Client: Which surface does the binder cover on this target, a metal-dependent transcriptional regulator from the TACK group?

Consultant: A largely hydrophobic patch formed by several helices, along with the nearby N-terminal stretch, with charged residues around the rim. None of these binders has been made or assayed, so every structure and outcome is computed.

Client: The target sequence is: MSMEISIREATYIKVIGKLTNCGERSTSSIEIAKELGVKAPSAVDMIKRLESMGIVEHTPWRGVKLTDKGVMKYKMLIRKYKILETYLHITFNMSLEEACECVSKFDVYVPKKVIDAMCAYMGHPKRCPHGDEIPRDTECCGVS

The starting design, a 63-residue minibinder, is: EEEEDDEDDDLLDEFISAMPGNPNFKPFARAMERIYDKVKDDLDEEGDRFERFLRKLRRRADS

Modelled complex:
Amino acid sequence: MSMEISIREATYIKVIGKLTNCGERSTSSIEIAKELGVKAPSAVDMIKRLESMGIVEHTPWRGVKLTDKGVMKYKMLIRKYKILETYLHITFNMSLEEACECVSKFDVYVPKKVIDAMCAYMGHPKRCPHGDEIPRDTECCGVS
Amino acid sequence: EEEEDDEDDDLLDEFISAMPGNPNFKPFARAMERIYDKVKDDLDEEGDRFERFLRKLRRRADS
């Protein structure tokens, strides 16, 4: 059975990955709540859920840290997000603001094969419209 | 652990119900169908969730 990630779970994973620089450091429930604009108890509840899924580790004295599984999930989600926002911006002339808002609501549902098809159609872009690097996939984009 | 109470479906329905006012909604729905048609034979369990998403998109585009 595949492990399906909800939209809310994906949103938290993306924020935690950003705040921890892709798992290189820890963050806190307070920082996460502030970044998302949610109340602290809500963030704590979701962090506990992500911990039960093996995505984060949470200790009172070291804060919140991504596991190896969490880093893999973060990179996959970021690639999906950036490929989709680039596709919407280029293909449908959506503003960057509209594309970002729209993509976050459905990116979890888009399979890797669909993402790879969009990536290839666009010529395997290295950067999204914001100028940020898009995580590359060796199978889709090749080594060279 | 798997969610069984359809909270994801509620969030997806919220997204879909917000889409009809966007002039790009029908072209977006058509593009998703075309991409799905190209890759569907290679999809597995992820294909099931994406197919549910596409069905909701199609229903909304047709109404």
């Amino acid at each position: 059975m595949s492990m399906e990630i909800s939209i809310r779970e994906a949103t938290y994973i993306k924020v935690i990955g950003k705040l921890t620089n892709c798992g290189e450091r820890s963050t806190s429930s307070i920082e996460i709540a502030k970044e998302l604009g949610v109340k602290a108890p809500s963030a704590v509840d979701m962090i506990k859920r992500l911990e039960s899924m093996g995505i984060v580790e949470h200790t009172p004295w070291r804060g919140v840290k991504l596991t190896d599984k969490g880093v893999m999930k973060y990179k996959m989600l970021i690639r999906k997000y950036k490929i989709l926002e680039t596709y919407l911006h280029i293909t449908f002339n959506m503003s960057l603001e509209e594309a970002c808002e729209c993509v976050s609501k459905f990116d979890v549902y888009v399979p890797k094969k669909v993402i790879d098809a969009m990536c290839a159609y666009m010529g395997h872009p290295k950067r999204c419209p914001h100028g940020d690097e898009i995580p590359r996939d060796t199978e889709c984009c090749g080594v060279s | 652990e798997e969610e069984e109470d359809d909270e994801d479906d509620d969030l997806l329905d919220e997204f879909i119900s917000a889409m009809p006012g966007n002039p790009n909604f029908k072209p977006f729905a058509r593009a998703m169908e075309r991409i799905y048609d190209k890759v569907k034979d290679d999809l597995d369990e992820e294909g099931d969730r994406f197919e549910r998403f596409l069905r909701k998109l199609r229903r909304r585009a047709d109404s």

Each design modifies the incumbent, the best so far, and is compared with it. How does D8N look for binding?

Consultant: Unremarkable, with predicted binding about unchanged. In helix 1, the binder's residue 8 shifts from target S6 to I7 but keeps its backbone hydrogen bond to Y109, which should not need a charged side chain. The binder's R49 loses its salt bridge to target E4. The starting design stays.

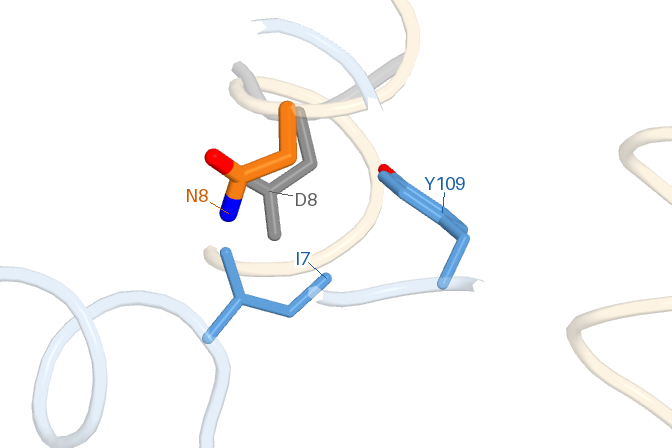
D8N beside target I7 and Y109, with the old binder laid onto the new pose, the old side chain gray, the new one orange and target residues blue. Throughout, dashed lines are the polar contacts of just the one model drawn; the text follows the consensus of the predictions, so the two can differ.

Client: Is the D44G variant expected to bind less well than the incumbent?

Consultant: No, better binding is predicted, and the change is carried forward. Neither side chain at this helix 3 position contacts the target steadily. Elsewhere, binder E4 gains a salt bridge to target R49, and binder D8 reaches target I7. Glycine may let the helix start differently, but any effect seems indirect.

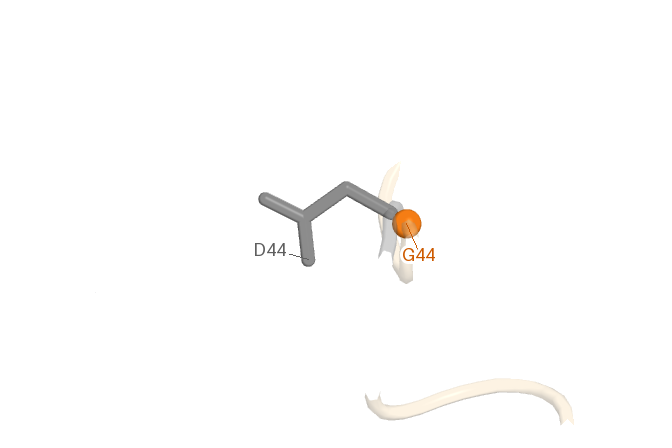
D44G, with no target residue near enough to draw.

Client: Is L11F with R60K an upgrade or a downgrade?

Consultant: A predicted downgrade, so both are dropped. In helix 1, L11 rests against target I7, whereas phenylalanine only grazes K105 and Y109. Binder E4 loses its salt bridge, and binder D9 its backbone hydrogen bond to Y109. Position 60 makes no steady contact either way, so I suspect the ring fits poorly, though the changes are not separated.

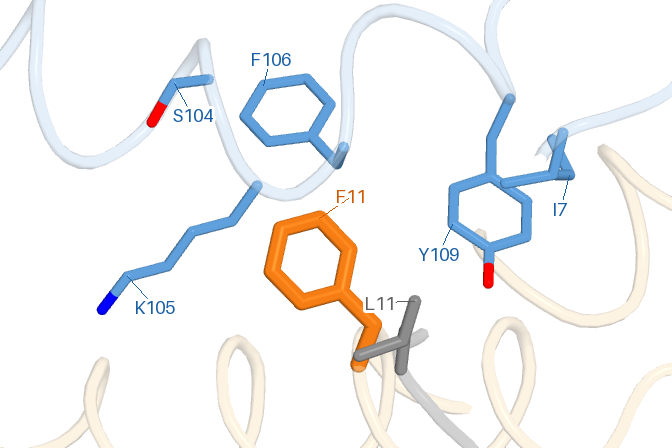
L11F with target I7, S104, K105, F106 and Y109.

Client: Tag E4K with D42Y as better, worse or tie.

Consultant: Worse, by prediction, and neither is kept. The binder's E4, in helix 1, hydrogen-bonds to target S6 and pairs with R49 while sitting near E9. Lysine reverses the arrangement, pairing with E9 but facing the positive R49, and the S6 bond goes. In helix 2, Y42 lies against target K113 as aspartate does, without the complementary charge. Either could hurt.

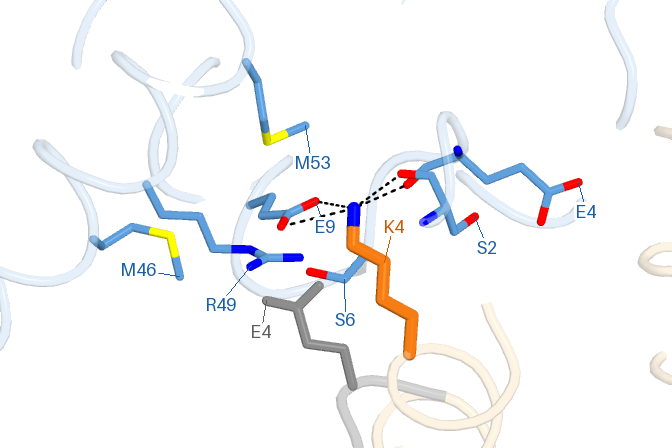
E4K amid target residues including S6, E9 and R49.

Client: How does E4K look alongside E7W?

Consultant: Very poor; modelled binding deteriorates sharply, and the incumbent stands. This time K4 has no steady target contact. Also in helix 1, E7 just brushes target R8, while tryptophan leans on Y109, and binder D9 loses its bond to that tyrosine. Both lysine designs fall behind, which suggests position 4 prefers an acid, though each has another change.

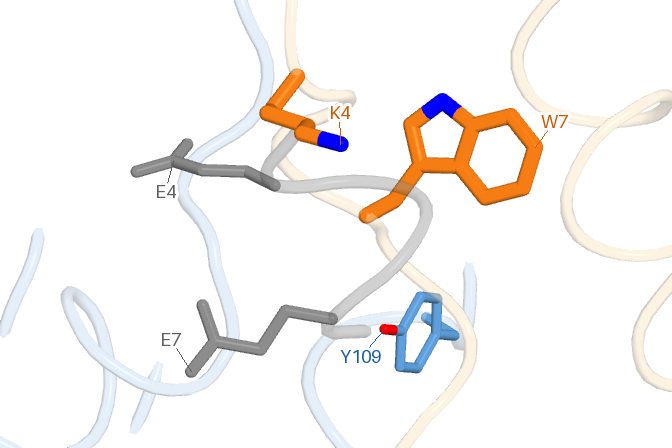
E4K and E7W with target Y109, the old binder laid onto the new pose.

Client: Would one anticipate a drop in predicted binding from L12Q, F15A, L43V and E46D together?

Consultant: No, comparable binding is expected, so the incumbent remains. In helix 1, Q12 still meets target Y109 and adds a backbone hydrogen bond, while A15 keeps K105 but gives up C102 and F106. V43 in the loop retains target P111 and K113, and D46 in helix 3 retains P111 while approaching the like-charged target E4. A new salt bridge from binder E7 to target R8 may offset the lost ring.

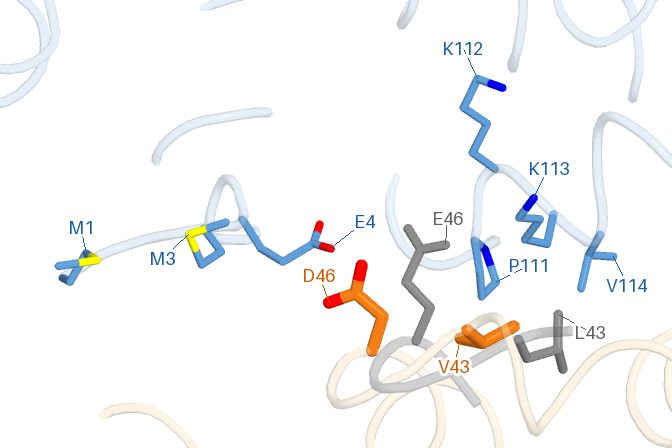
E46D and L43V near target residues including E4, P111 and K113.

Client: Is E4D with F15W an upgrade or a downgrade?

Consultant: An upgrade in the predictions, and both are carried forward. The binder's D4 keeps the salt bridge to target R49 and still touches S6, without the hydrogen bond. W15 meets the same C102, K105 and F106 as phenylalanine. Its broader ring plausibly buries more of that surface, but the credit belongs to the pair.

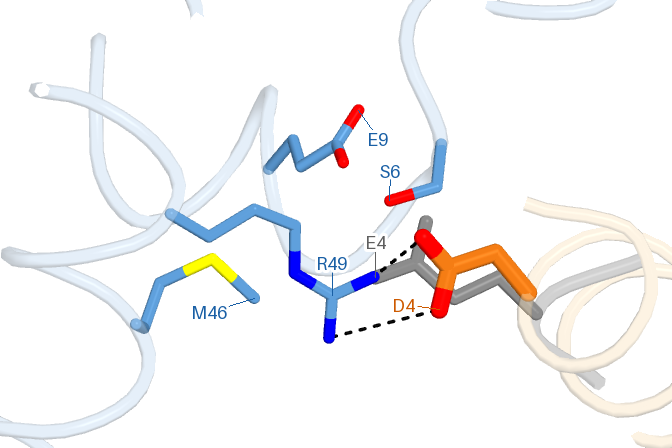
E4D with target S6, E9, M46 and R49.

Client: Better, worse or tie for L11V, I35L and F53M?

Consultant: Better, as computed, giving a new incumbent. V11 keeps target I7 and adds K105. L35 in helix 2 stays on target V114 and M118, and M53 in helix 3 stays on F106 and Y109. Binder D8 also settles against Y109, and binder V39 against K113. All three changes preserve hydrophobic character, so a closer fit is the likely benefit, with no single change isolated.

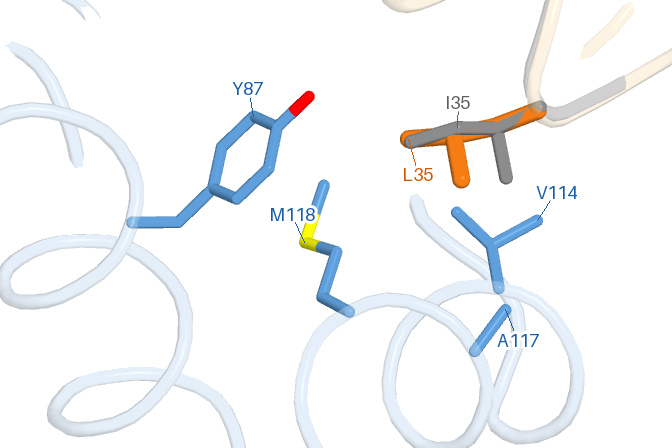
I35L with target Y87, V114, A117 and M118.

Client: How does L12F with F28L look?

Consultant: Very poor; predicted binding falls steeply, and both are discarded. In the incumbent, L12 sits against target F106 and Y109, and F28 in helix 2 against L88, F92 and F106. The variant cannot be placed reliably, so there are no new contacts to read. Crowding at 12 or a gap at 28 might be responsible.

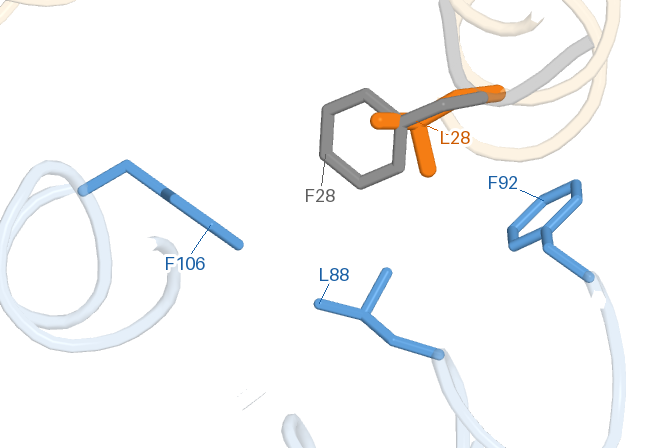
F28L with target L88, F92 and F106, the variant laid onto the earlier design's pose.

Client: Is N24Y with R49Y expected to bind less well?

Consultant: No, about the same is predicted, and neither is adopted. In helix 2, Y24 extends asparagine's contact with target F92 to M94. In helix 3, the binder's R49 touches target E4, V108 and Y109 and hydrogen-bonds to the backbone of I5 and V108; tyrosine keeps only Y109. A hydrophobic gain may be cancelling a polar loss.

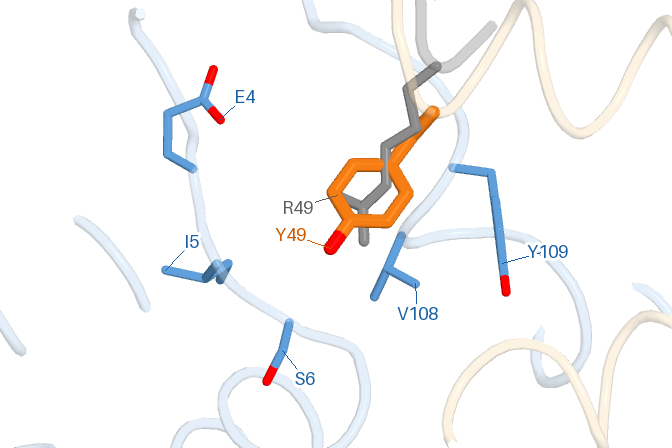
R49Y with target E4, I5, S6, V108 and Y109.

Client: Upgrade or downgrade for V11S, L12F, L43D and F50I?

Consultant: A large predicted downgrade, so the incumbent holds. Again no dependable placement emerges. Serine and aspartate put polar groups where V11 meets target I7 and K105, and L43 meets P111 and K113. Isoleucine removes the helix 3 ring covering target V110, P111 and V114. L12F appears in both unplaceable designs, making it suspect without proving it the cause.

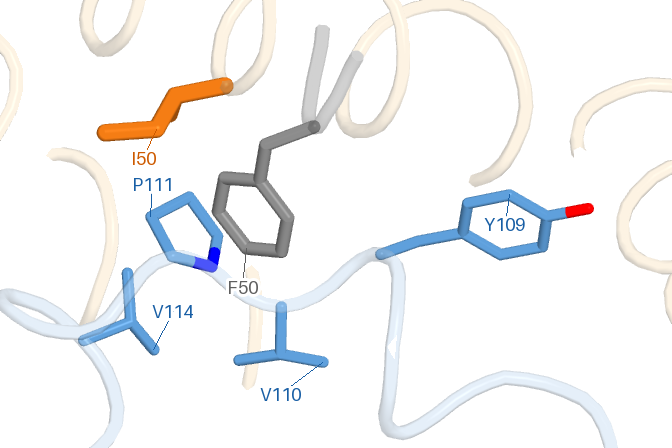
F50I with target Y109, V110, P111 and V114.

Client: Which tag fits E1N with D42E: better, worse or tie?

Consultant: Better, in the modelling, and both are kept. At the binder's N-terminus, E1 has no steady contact and asparagine only skims target R49. E42 keeps aspartate's contact with target K113 and adds a salt bridge. The extra methylene probably brings the carboxylate within reach, although E1N may contribute.

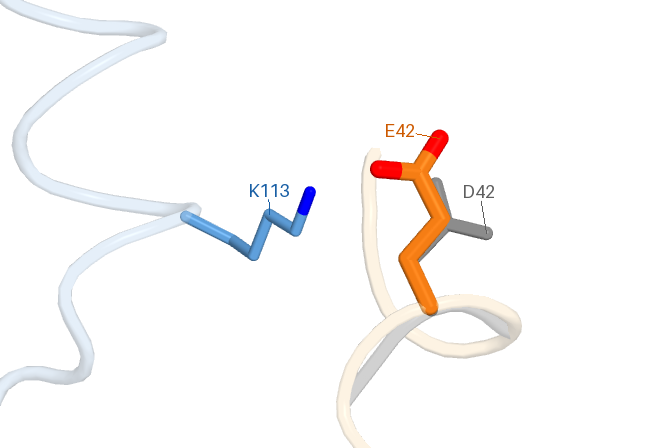
D42E with target K113.

Client: How do D10A, M19F, N24L and P27A look together?

Consultant: Promising; predicted binding improves, and all four join the incumbent. L24 and A27 contact target F92, as their predecessors do. Leucine should suit that aromatic surface better than asparagine, and replacing proline may steady helix 2. Position 10 in helix 1 and position 19 in a loop make no steady contact before or after. Binder L12 also picks up target F106. Individual contributions remain unresolved.

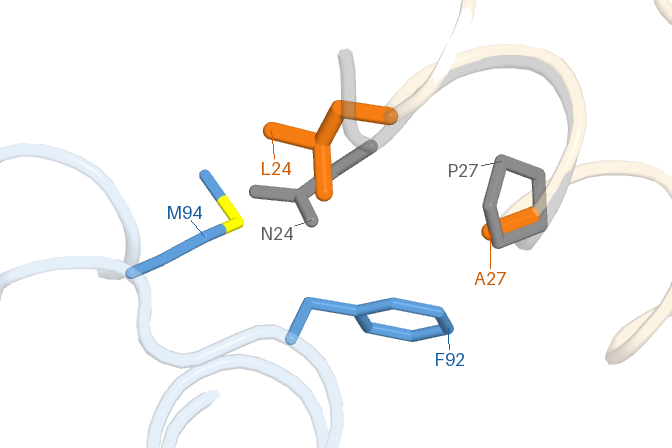
N24L and P27A with target F92 and M94.

Client: Would one anticipate lower predicted affinity from E46D alone?

Consultant: No, similar binding is expected, and glutamate stays. The binder's E46 lies against target P111, while the shorter aspartate only brushes P111 and S2. That contact apparently matters little.

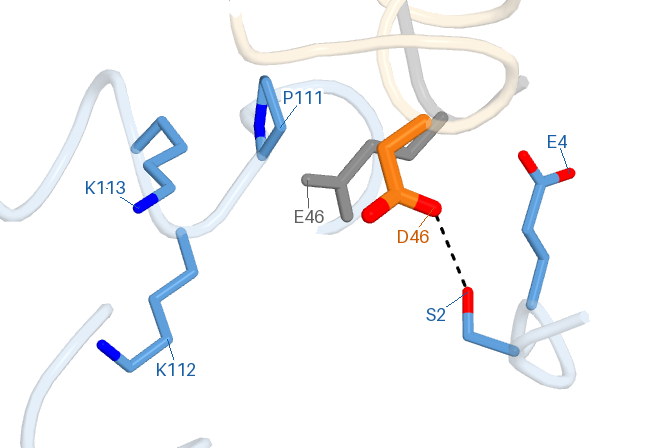
E46D with target S2, E4, P111, K112 and K113.

Client: Is W15F with E46M an upgrade or a downgrade?

Consultant: A steep downgrade, as predicted, and neither is retained. F15 keeps target C102 and F106 but trades K105 for L88, while M46 spreads from P111 onto target E4 and Y109. The binder shifts, and its D4 loses target S6 and the R49 salt bridge. Earlier designs accommodate phenylalanine at 15, so methionine or the combination may be what displaces it.

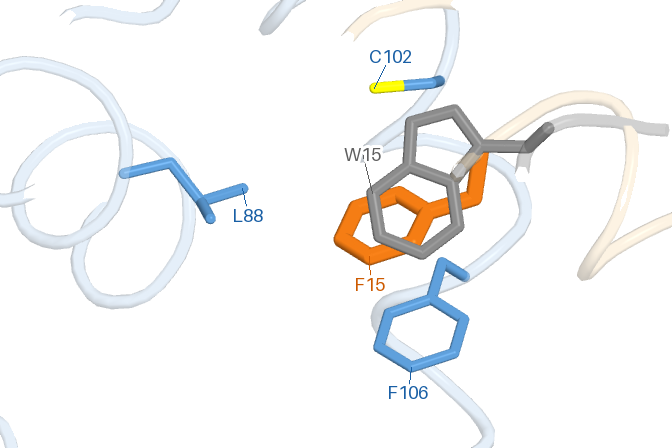
W15F with target L88, C102 and F106, the old binder laid onto the new pose.

Client: Tag P20S with A31K: better, worse or tie?

Consultant: A predicted tie, leaving the incumbent in place. Loop position 20 has no steady contact either way. In helix 2, K31 keeps alanine's contact with target F92 and adds Y87, which binder M32 loses. Binder F19 reaches target M94. These exchanges seem to balance.

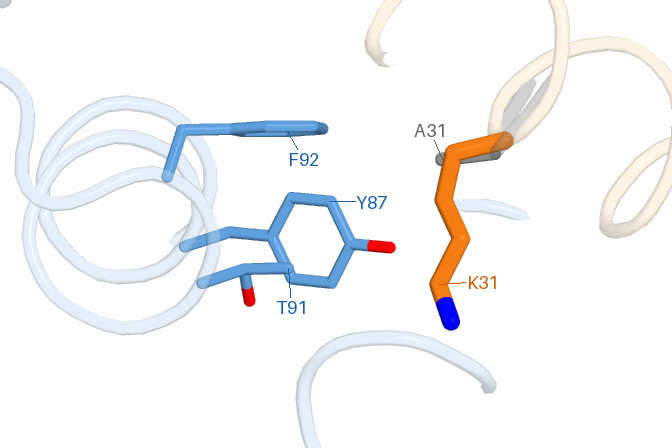
A31K with target Y87, T91 and F92.

Client: Which design is best overall?

Consultant: The one combining D44G, E4D, F15W, L11V, I35L, F53M, E1N, D42E, D10A, M19F, N24L and P27A. It is predicted to bind far better than the start, with a confidently modelled interface.

Its sequence is: NEEDDDEDDAVLDEWISAFPGNPLFKAFARAMERLYDKVKDELGEEGDRFERMLRKLRRRADS

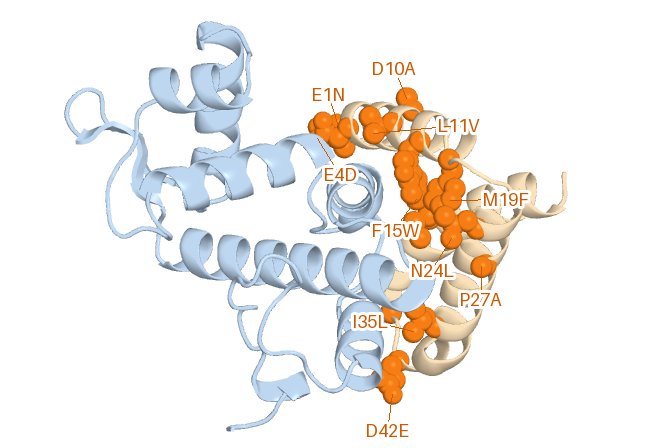
The final complex, with the target pale blue, the binder pale orange and side chains that differ from the start as orange spheres.

Client: So what does this target want from a binder?

Consultant: The predictions favor a well-fitted hydrophobic face. Binder L12, W15, F28 and M53 surround target F106. L24, A27 and A31 cover target F92; M32 and L35 cover Y87 and M118; and L43 and F50 meet P111. A compact aliphatic residue suits position 11, beside target I7.

At the rim, they favor acids at binder positions 4 and 42, paired with target R49 and K113. Binder D8 and D9 hydrogen-bond to target Y109, and binder R49 to the target backbone, though D8N and the R49Y design both tie.

They discourage lysine at 4, phenylalanine at 11 or 12, methionine at 46, polar residues at 11 and 43, and removing the rings at 28 or 50. Each of those warnings comes from combined changes, so they mark risks without establishing individual causes.